Client: What catches my eye on this target is an aromatic tyrosine standing among the threonines and aliphatic side chains of a helical surface. The protein is a PadR N-terminal domain-containing transcription regulator from the Asgard group of archaea.

Its sequence is: MSSENSIVDSKESKAYLRLVKNLTIDLLWIWVLKLLKEGPKYAYQLKQEIQEKFGFSPATVTNYTILYLLEREGLVEKTDMRNSDERIDRKYYIITKFGEEVMKEAELYLKQTYEKLFSKEIDS

My starting nanobody is: EVQLVESGGGLVQPGGSLRLSCAASGRLSSDAAMGWFRQAPGKGRELVASILLGYDFTYYPDSVEGRFTISRDNAKRMVYLQMNSLRAEDTAVYYCAANRRPFIDDDADYWGQGTQVTVSS

Structure prediction before any mutation:
Amino acid sequence: MSSENSIVDSKESKAYLRLVKNLTIDLLWIWVLKLLKEGPKYAYQLKQEIQEKFGFSPATVTNYTILYLLEREGLVEKTDMRNSDERIDRKYYIITKFGEEVMKEAELYLKQTYEKLFSKEIDS
Amino acid sequence: EVQLVESGGGLVQPGGSLRLSCAASGRLSSDAAMGWFRQAPGKGRELVASILLGYDFTYYPDSVEGRFTISRDNAKRMVYLQMNSLRAEDTAVYYCAANRRPFIDDDADYWGQGTQVTVSS
Repeated sequence: MSSENSIVDSKESKAYLRLVKNLTIDLLWIWVLKLLKEGPKYAYQLKQEIQEKFGFSPATVTNYTILYLLEREGLVEKTDMRNSDERIDRKYYIITKFGEEVMKEAELYLKQTYEKLFSKEIDS
Repeated sequence: EVQLVESGGGLVQPGGSLRLSCAASGRLSSDAAMGWFRQAPGKGRELVASILLGYDFTYYPDSVEGRFTISRDNAKRMVYLQMNSLRAEDTAVYYCAANRRPFIDDDADYWGQGTQVTVSS
């Protein structure tokens, strides 16, 4: 007979793990924009910094795909500028003014969502 | 339901070419992705080509970039993988895959049954 004595850590819950994935990988665009507010970055740099600073690792395909979609919507753009050194083979991304506006709206929405989910005062 | 049927695999000499085809049935939104994964014996499955169905965006890992090309025929609901300059390390079972969102990892919502590609002299 199999044992039912194992203790399940709350962080091993499938529901909890889905929440983590939804807020990290599935929301990769917000993490990318957060990093681009620091200045121009290239795609592989973004992947590395997400892993190092935020503790999750997007697949390379996901990172390139998100950058493409962000550029298509006008939230980021590729820069044609080169630094004072010679031309750089890498394509850099920068956040646009529209991208910064969307981030402010996202911040507000997430704050309101957190309050609705976890505040003991429920709006009516 | 989405069903995927691959064809076009086979035996080819190093340096040769093959074209894989994937017939897709069912409905996928413009936010969906299709792609090709491969799995060599004793190894994990890896993405080798991806295309976003509503856009003109493709992705390839370094191991195949410049040699493989994914394309789509919207009218026939077909996705193709043109494989050129094949090498022995390209030997694998190739799977067509579809995902209702861009691929996030080495998994997908829908898989074909796979088609064998063998590169041998």

Consultant: That tyrosine is the target's Y68, numbering straight along each chain rather than by an antibody scheme. All the structures here are models, so every effect on binding is a prediction, not a measurement. Each design is compared with the template, the best sequence so far. For now that is your starting nanobody, which has no reliable placement on the target.

Client: What does Y55R do, in the binder's CDR2?

Consultant: Predicted binding is weaker. An aromatic ring gives way to a flexible, positively charged chain, but neither version docks convincingly, so I can't point to a lost contact. The template keeps Y55.

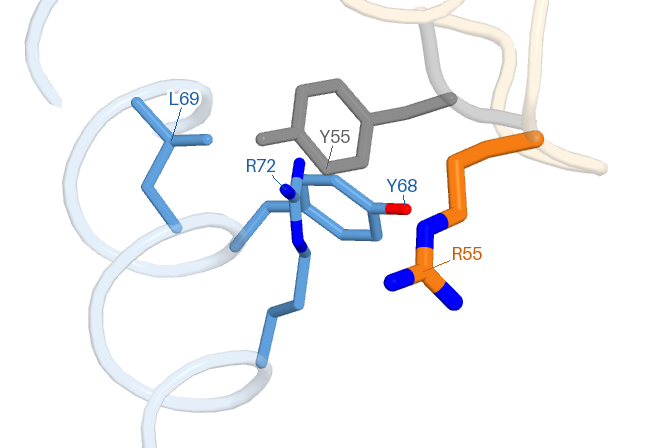
Y55R near target Y68, L69 and R72, with the old side chain gray, the new one orange and target residues blue. Dashes in these pictures mark polar contacts in a single prediction; only those that persist from model to model count as bonds in the text.

Client: And L52F, in the same loop?

Consultant: The calculation disfavors it. Phenylalanine is hydrophobic like leucine, but larger and flatter, so shape may matter here. With both placements uncertain, that is only a guess. L52 stays.

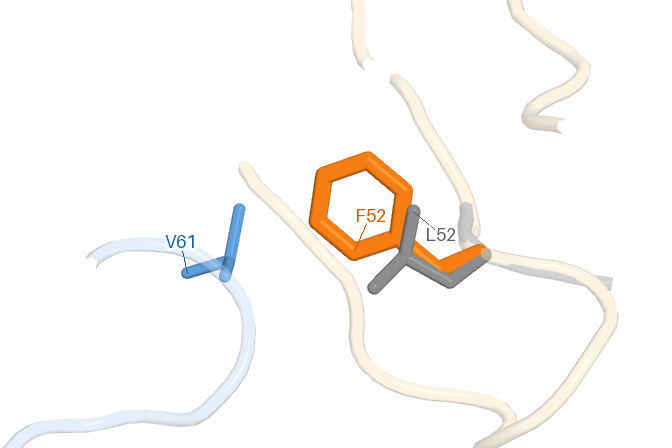
L52F with target V61, the old binder laid onto the new pose.

Client: What about Y55V?

Consultant: It is predicted to be harmful. Valine is short, branched and uncharged, which suggests that arginine's charge is not the whole story at this position. The model again offers no trustworthy contacts.

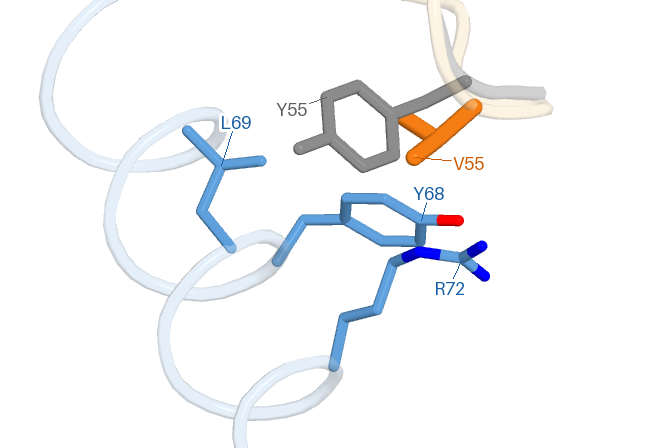
Y55V with target Y68, L69 and R72.

Client: Next door in CDR2, how does D56E fare?

Consultant: Predicted binding is essentially unchanged. The edit keeps the negative charge and extends it by one carbon, and the binder's position remains unresolved. With nothing gained, the template keeps D56.

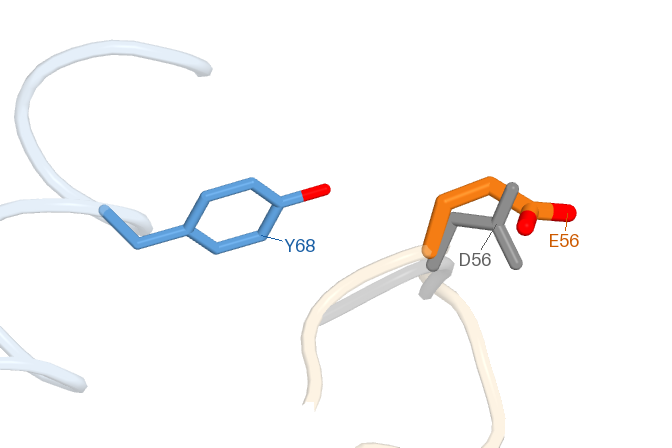
D56E with target Y68.

Client: In CDR3, what happens with P102R?

Consultant: That design is disfavored by the calculation. It removes proline's restraint on the backbone and adds a charge beside the binder's R100 and R101. Either could be responsible, and the models are too uncertain to say. P102 remains.

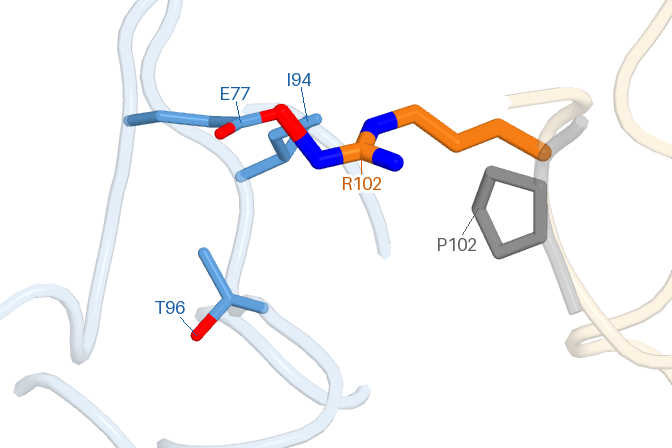
P102R with target E77, I94 and T96, the old binder laid onto the new pose.

Client: How about Y59S, at the far end of CDR2?

Consultant: Predicted binding weakens. Serine keeps a hydroxyl but gives up the ring, so I infer that a hydroxyl alone is no substitute for tyrosine. There is no dependable pose to check that against.

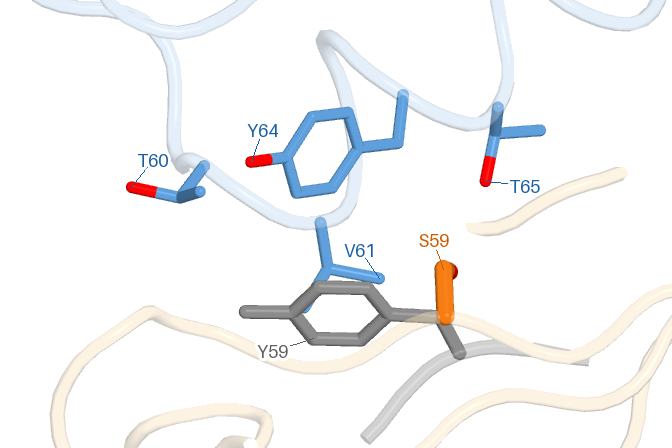
Y59S with target T60, V61, Y64 and T65.

Client: What does Y55G give?

Consultant: Weaker predicted binding. Glycine removes the side chain and loosens the CDR2 backbone. The docking is too doubtful to separate those effects, and the template is unchanged.

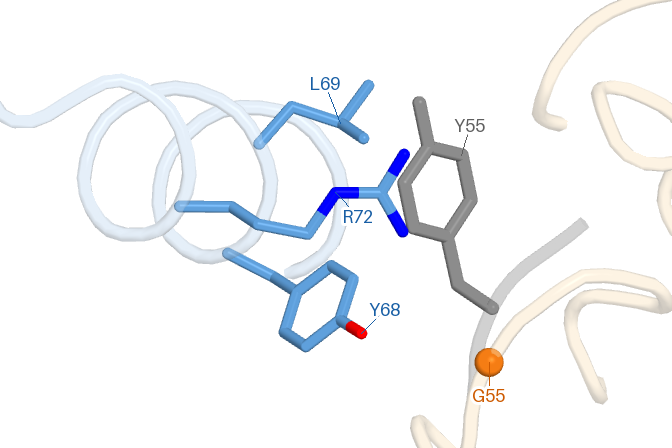
Y55G with target Y68, L69 and R72.

Client: And S50M+Y59R together?

Consultant: The pair is predicted to be harmful. One end of CDR2 gains a flexible hydrophobic chain while the other trades its ring for a charge. Losing Y59 would fit the serine result, but without a settled pose or the single edits, I can't assign blame. Neither is kept.

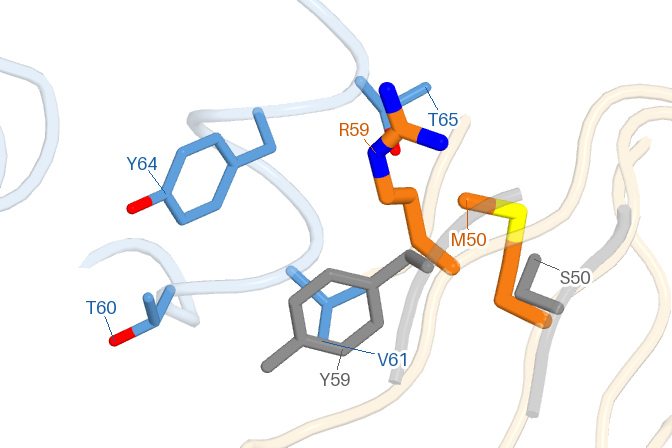
S50M+Y59R with target T60, V61, Y64 and T65.

Client: What is the prediction for Y55M?

Consultant: The calculation disfavors it. Methionine offers a fairly large nonpolar surface, so greasy bulk apparently can't replace this tyrosine. I infer that from the chemistry, since the binder still has no clear position.

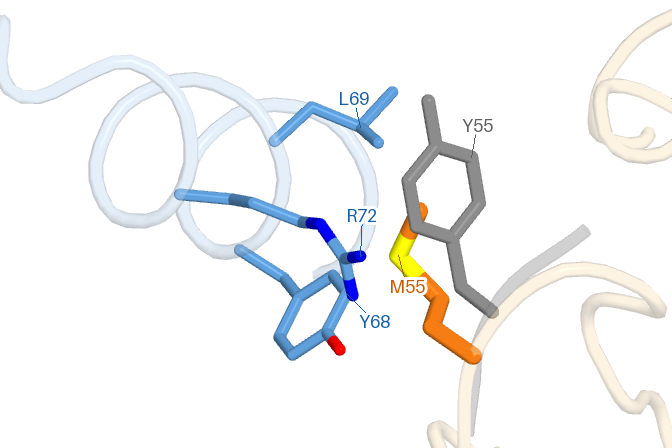
Y55M with target Y68, L69 and R72.

Client: And F57Y, also in CDR2?

Consultant: Predicted binding is weaker. The only addition is a hydroxyl, which can be costly if it is buried without a hydrogen-bond partner. No reliable contacts show whether that happens here. F57 stays.

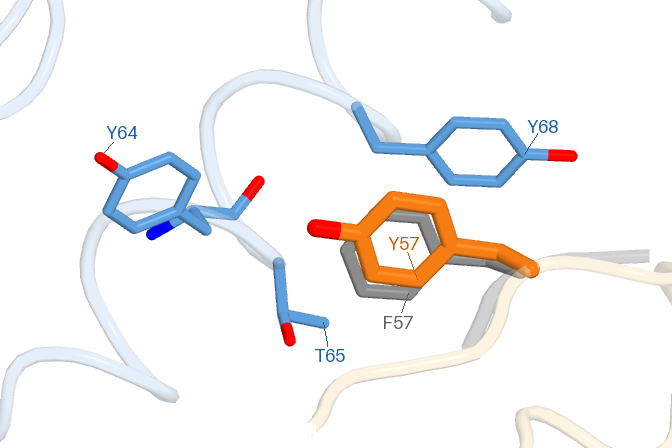
F57Y with target Y64, T65 and Y68.

Client: How does Y55H compare?

Consultant: It is predicted to be harmless, about level with the template. Histidine keeps a flat aromatic ring, which arginine, valine, glycine and methionine all lack. The series therefore suggests that position 55 prefers a ring, although the placement is still uncertain. The template retains tyrosine.

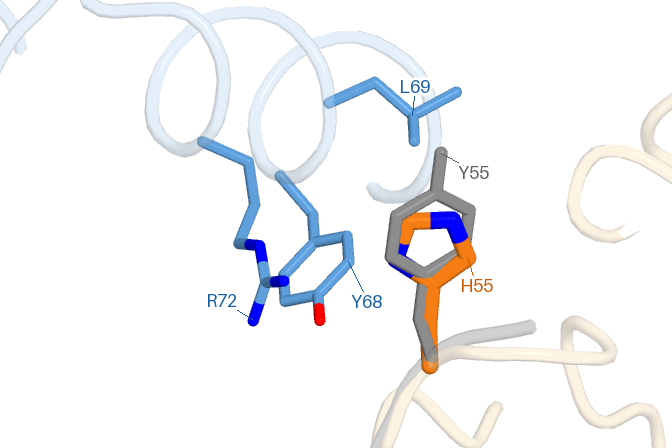
Y55H with target Y68, L69 and R72.

Client: What about D56P+R101L, across CDR2 and CDR3?

Consultant: Predicted binding is stronger, and this design becomes the template. The model now places the binder well enough to read contacts: P56 grazes the target's Y68, and L101 rests against the target's D26. Proline may stiffen CDR2, while leucine replaces a long charged chain with a compact nonpolar one. Leucine is no obvious chemical match for aspartate, so the contacts explain little, and neither edit can be credited alone.

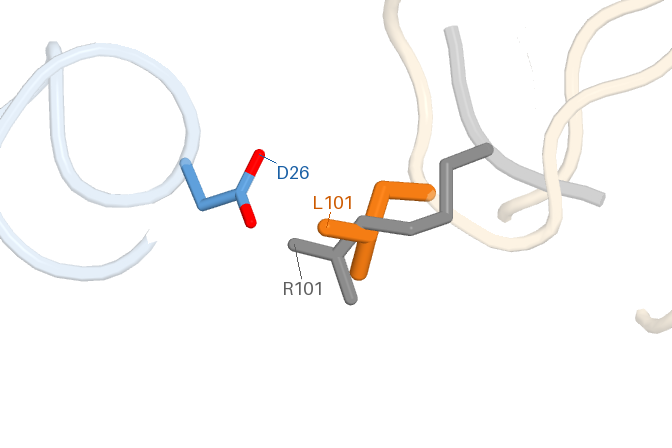
R101L with target D26.

Client: On that template, what does Y59Q+D107A do?

Consultant: It is predicted to be very harmful. In the template, the binder's Y59 lies against target T60, V61 and Y64, and its D107, in CDR3, just reaches target K21. After the edits, the binder has no credible placement. Glutamine lacks the ring's broad face, and alanine removes a possible attraction to the lysine. The earlier serine result makes Y59 a suspect, but both edits could contribute. Both are dropped.

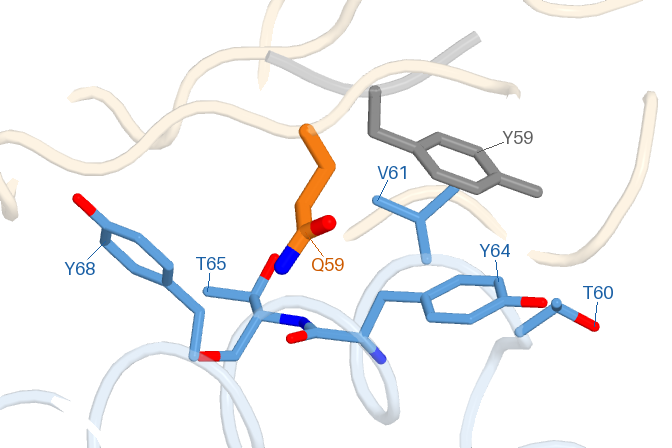
Y59Q with target T60, V61, Y64, T65 and Y68.

Client: And F103W, in CDR3?

Consultant: The calculation favors it, so W103 joins the template. Phenylalanine already sits against target D26, T62 and I66, and tryptophan keeps those contacts while reaching T65 too. Its larger ring system probably covers more of the isoleucine and threonine surface. It also brings a ring NH, a hydrogen-bond donor suited to these partly polar surroundings.

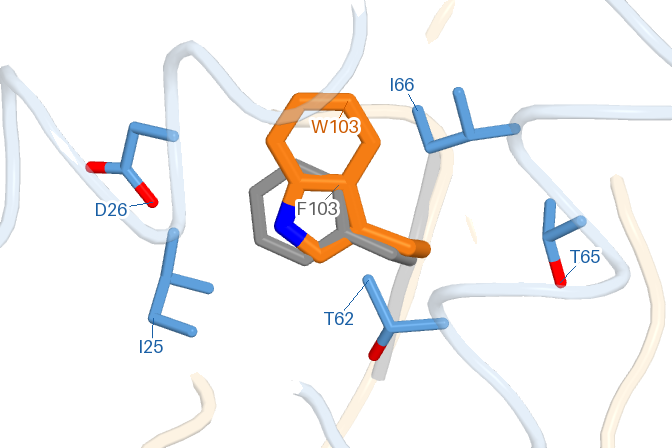
F103W with target I25, D26, T62, T65 and I66.

Client: What happens with I104D, one residue along?

Consultant: Predicted binding is much weaker. The binder's I104 only brushes target V61 and T62, yet with aspartate the model no longer settles on a pose. Such light contact hardly explains so large an effect. A charge may be costly beside valine, or a third consecutive negative charge joining the binder's D105, D106 and D107 run may disturb the loop. I104 stays.

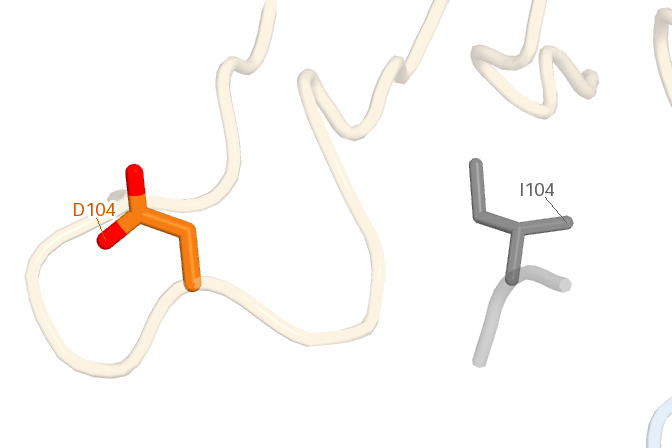
I104D, the variant laid onto the earlier design's pose, with no target residue close enough to be drawn.

Client: Back in CDR2, what about P56G?

Consultant: It is strongly disfavored by the calculation. P56 sits at the fringe of target Y68 and R72, whereas the glycine design can't be placed with confidence. Swapping the most constrained backbone for the most flexible suggests that loop shape matters more here than those slight contacts.

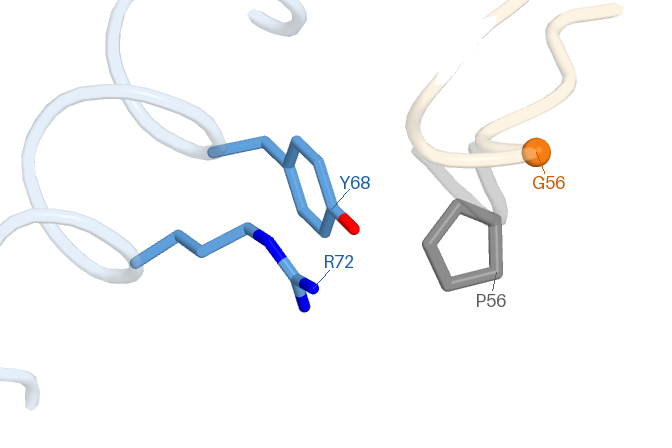
P56G with target Y68 and R72.

Client: And P56L?

Consultant: Predicted binding is weaker, though the drop is smaller than with glycine. L56 still skims target Y68 but no longer reaches R72. Leucine restricts the backbone more than glycine and less than proline, so the order fits a role in shaping the loop. That remains an inference, and the template keeps P56.

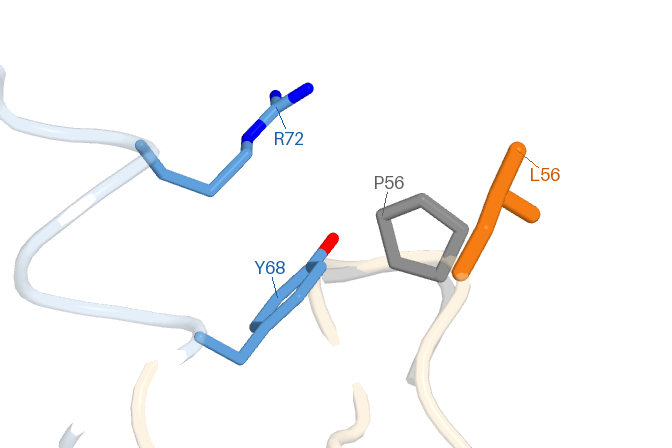
P56L with target Y68 and R72.

Client: What does S50W do, at the start of CDR2?

Consultant: Predicted binding is much stronger, and it becomes the template. Serine scarcely reaches target V61, while tryptophan presses against it, plausibly filling a gap with a broad nonpolar face. The earlier methionine here comes paired with Y59R, so it says little about this position.

CDR3 contacts change as well. The binder's W103 gains a hydrogen bond to target D26, the backbone of I104 gains one to target T62, and D105 settles against target K21. Meanwhile L101 loses its packing on D26, and W103 its packing on T65. The benefit may therefore reflect a reseating of the binder as well as the new contact with valine.

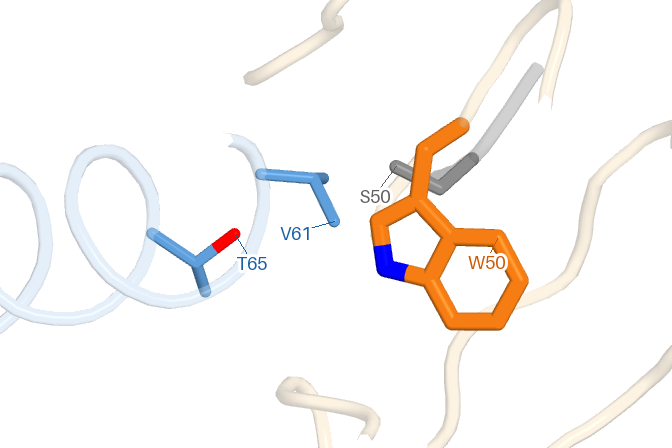
S50W with target V61 and T65.

Client: Which design is best overall?

Consultant: The one carrying S50W+D56P+R101L+F103W. Its predicted binding is much stronger than the starting nanobody's, although the modeled interface is only moderately confident.

Its sequence is: EVQLVESGGGLVQPGGSLRLSCAASGRLSSDAAMGWFRQAPGKGRELVAWILLGYPFTYYPDSVEGRFTISRDNAKRMVYLQMNSLRAEDTAVYYCAANRLPWIDDDADYWGQGTQVTVSS

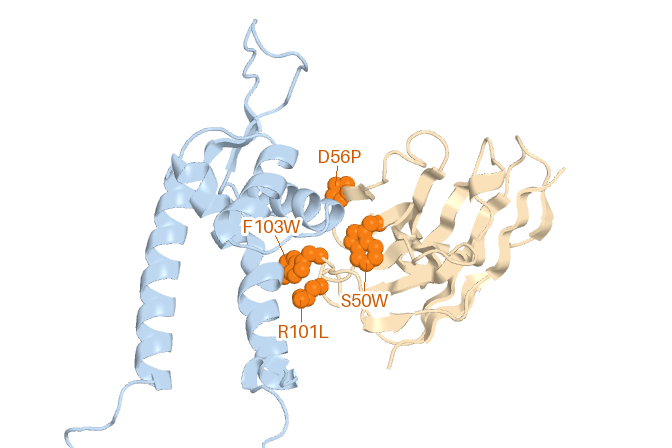
The whole final complex, with the target pale blue, the binder pale orange and the side chains that differ from the start as orange spheres.

Client: So what does this target want from a binder?

Consultant: The predictions favor aromatic and hydrophobic side chains along the helical stretch from target T60 to R72. At one end, the binder's W50 and framework L47 cover V61, while Y59 lies on T60, V61 and Y64. In the middle, F57 meets Y64, T65 and Y68, and L52 meets T65 and Y68. At the other end, Y55 covers Y68, L69 and R72. The calculation prefers a large ring at binder position 50, leucine at 52, an aromatic ring at 55, phenylalanine at 57 and tyrosine at 59, with proline at 56 probably holding the loop in shape.

CDR3 adds packing and the polar contacts. The binder's P102 rests on target L69, and W103 packs against D26, T62, I66 and L69 while hydrogen bonding to D26. The backbone of I104 bonds to T62, and the acidic D105 lies against K21. L101 comes along with P56, but its own value is unresolved.

The predictions argue against removing the rings at 55 or 59, putting phenylalanine at 52, adding a hydroxyl at 57 or placing arginine at 102. They weigh especially heavily against glycine at 56 and aspartate at 104, two positions where the side chain makes only light contact with the target.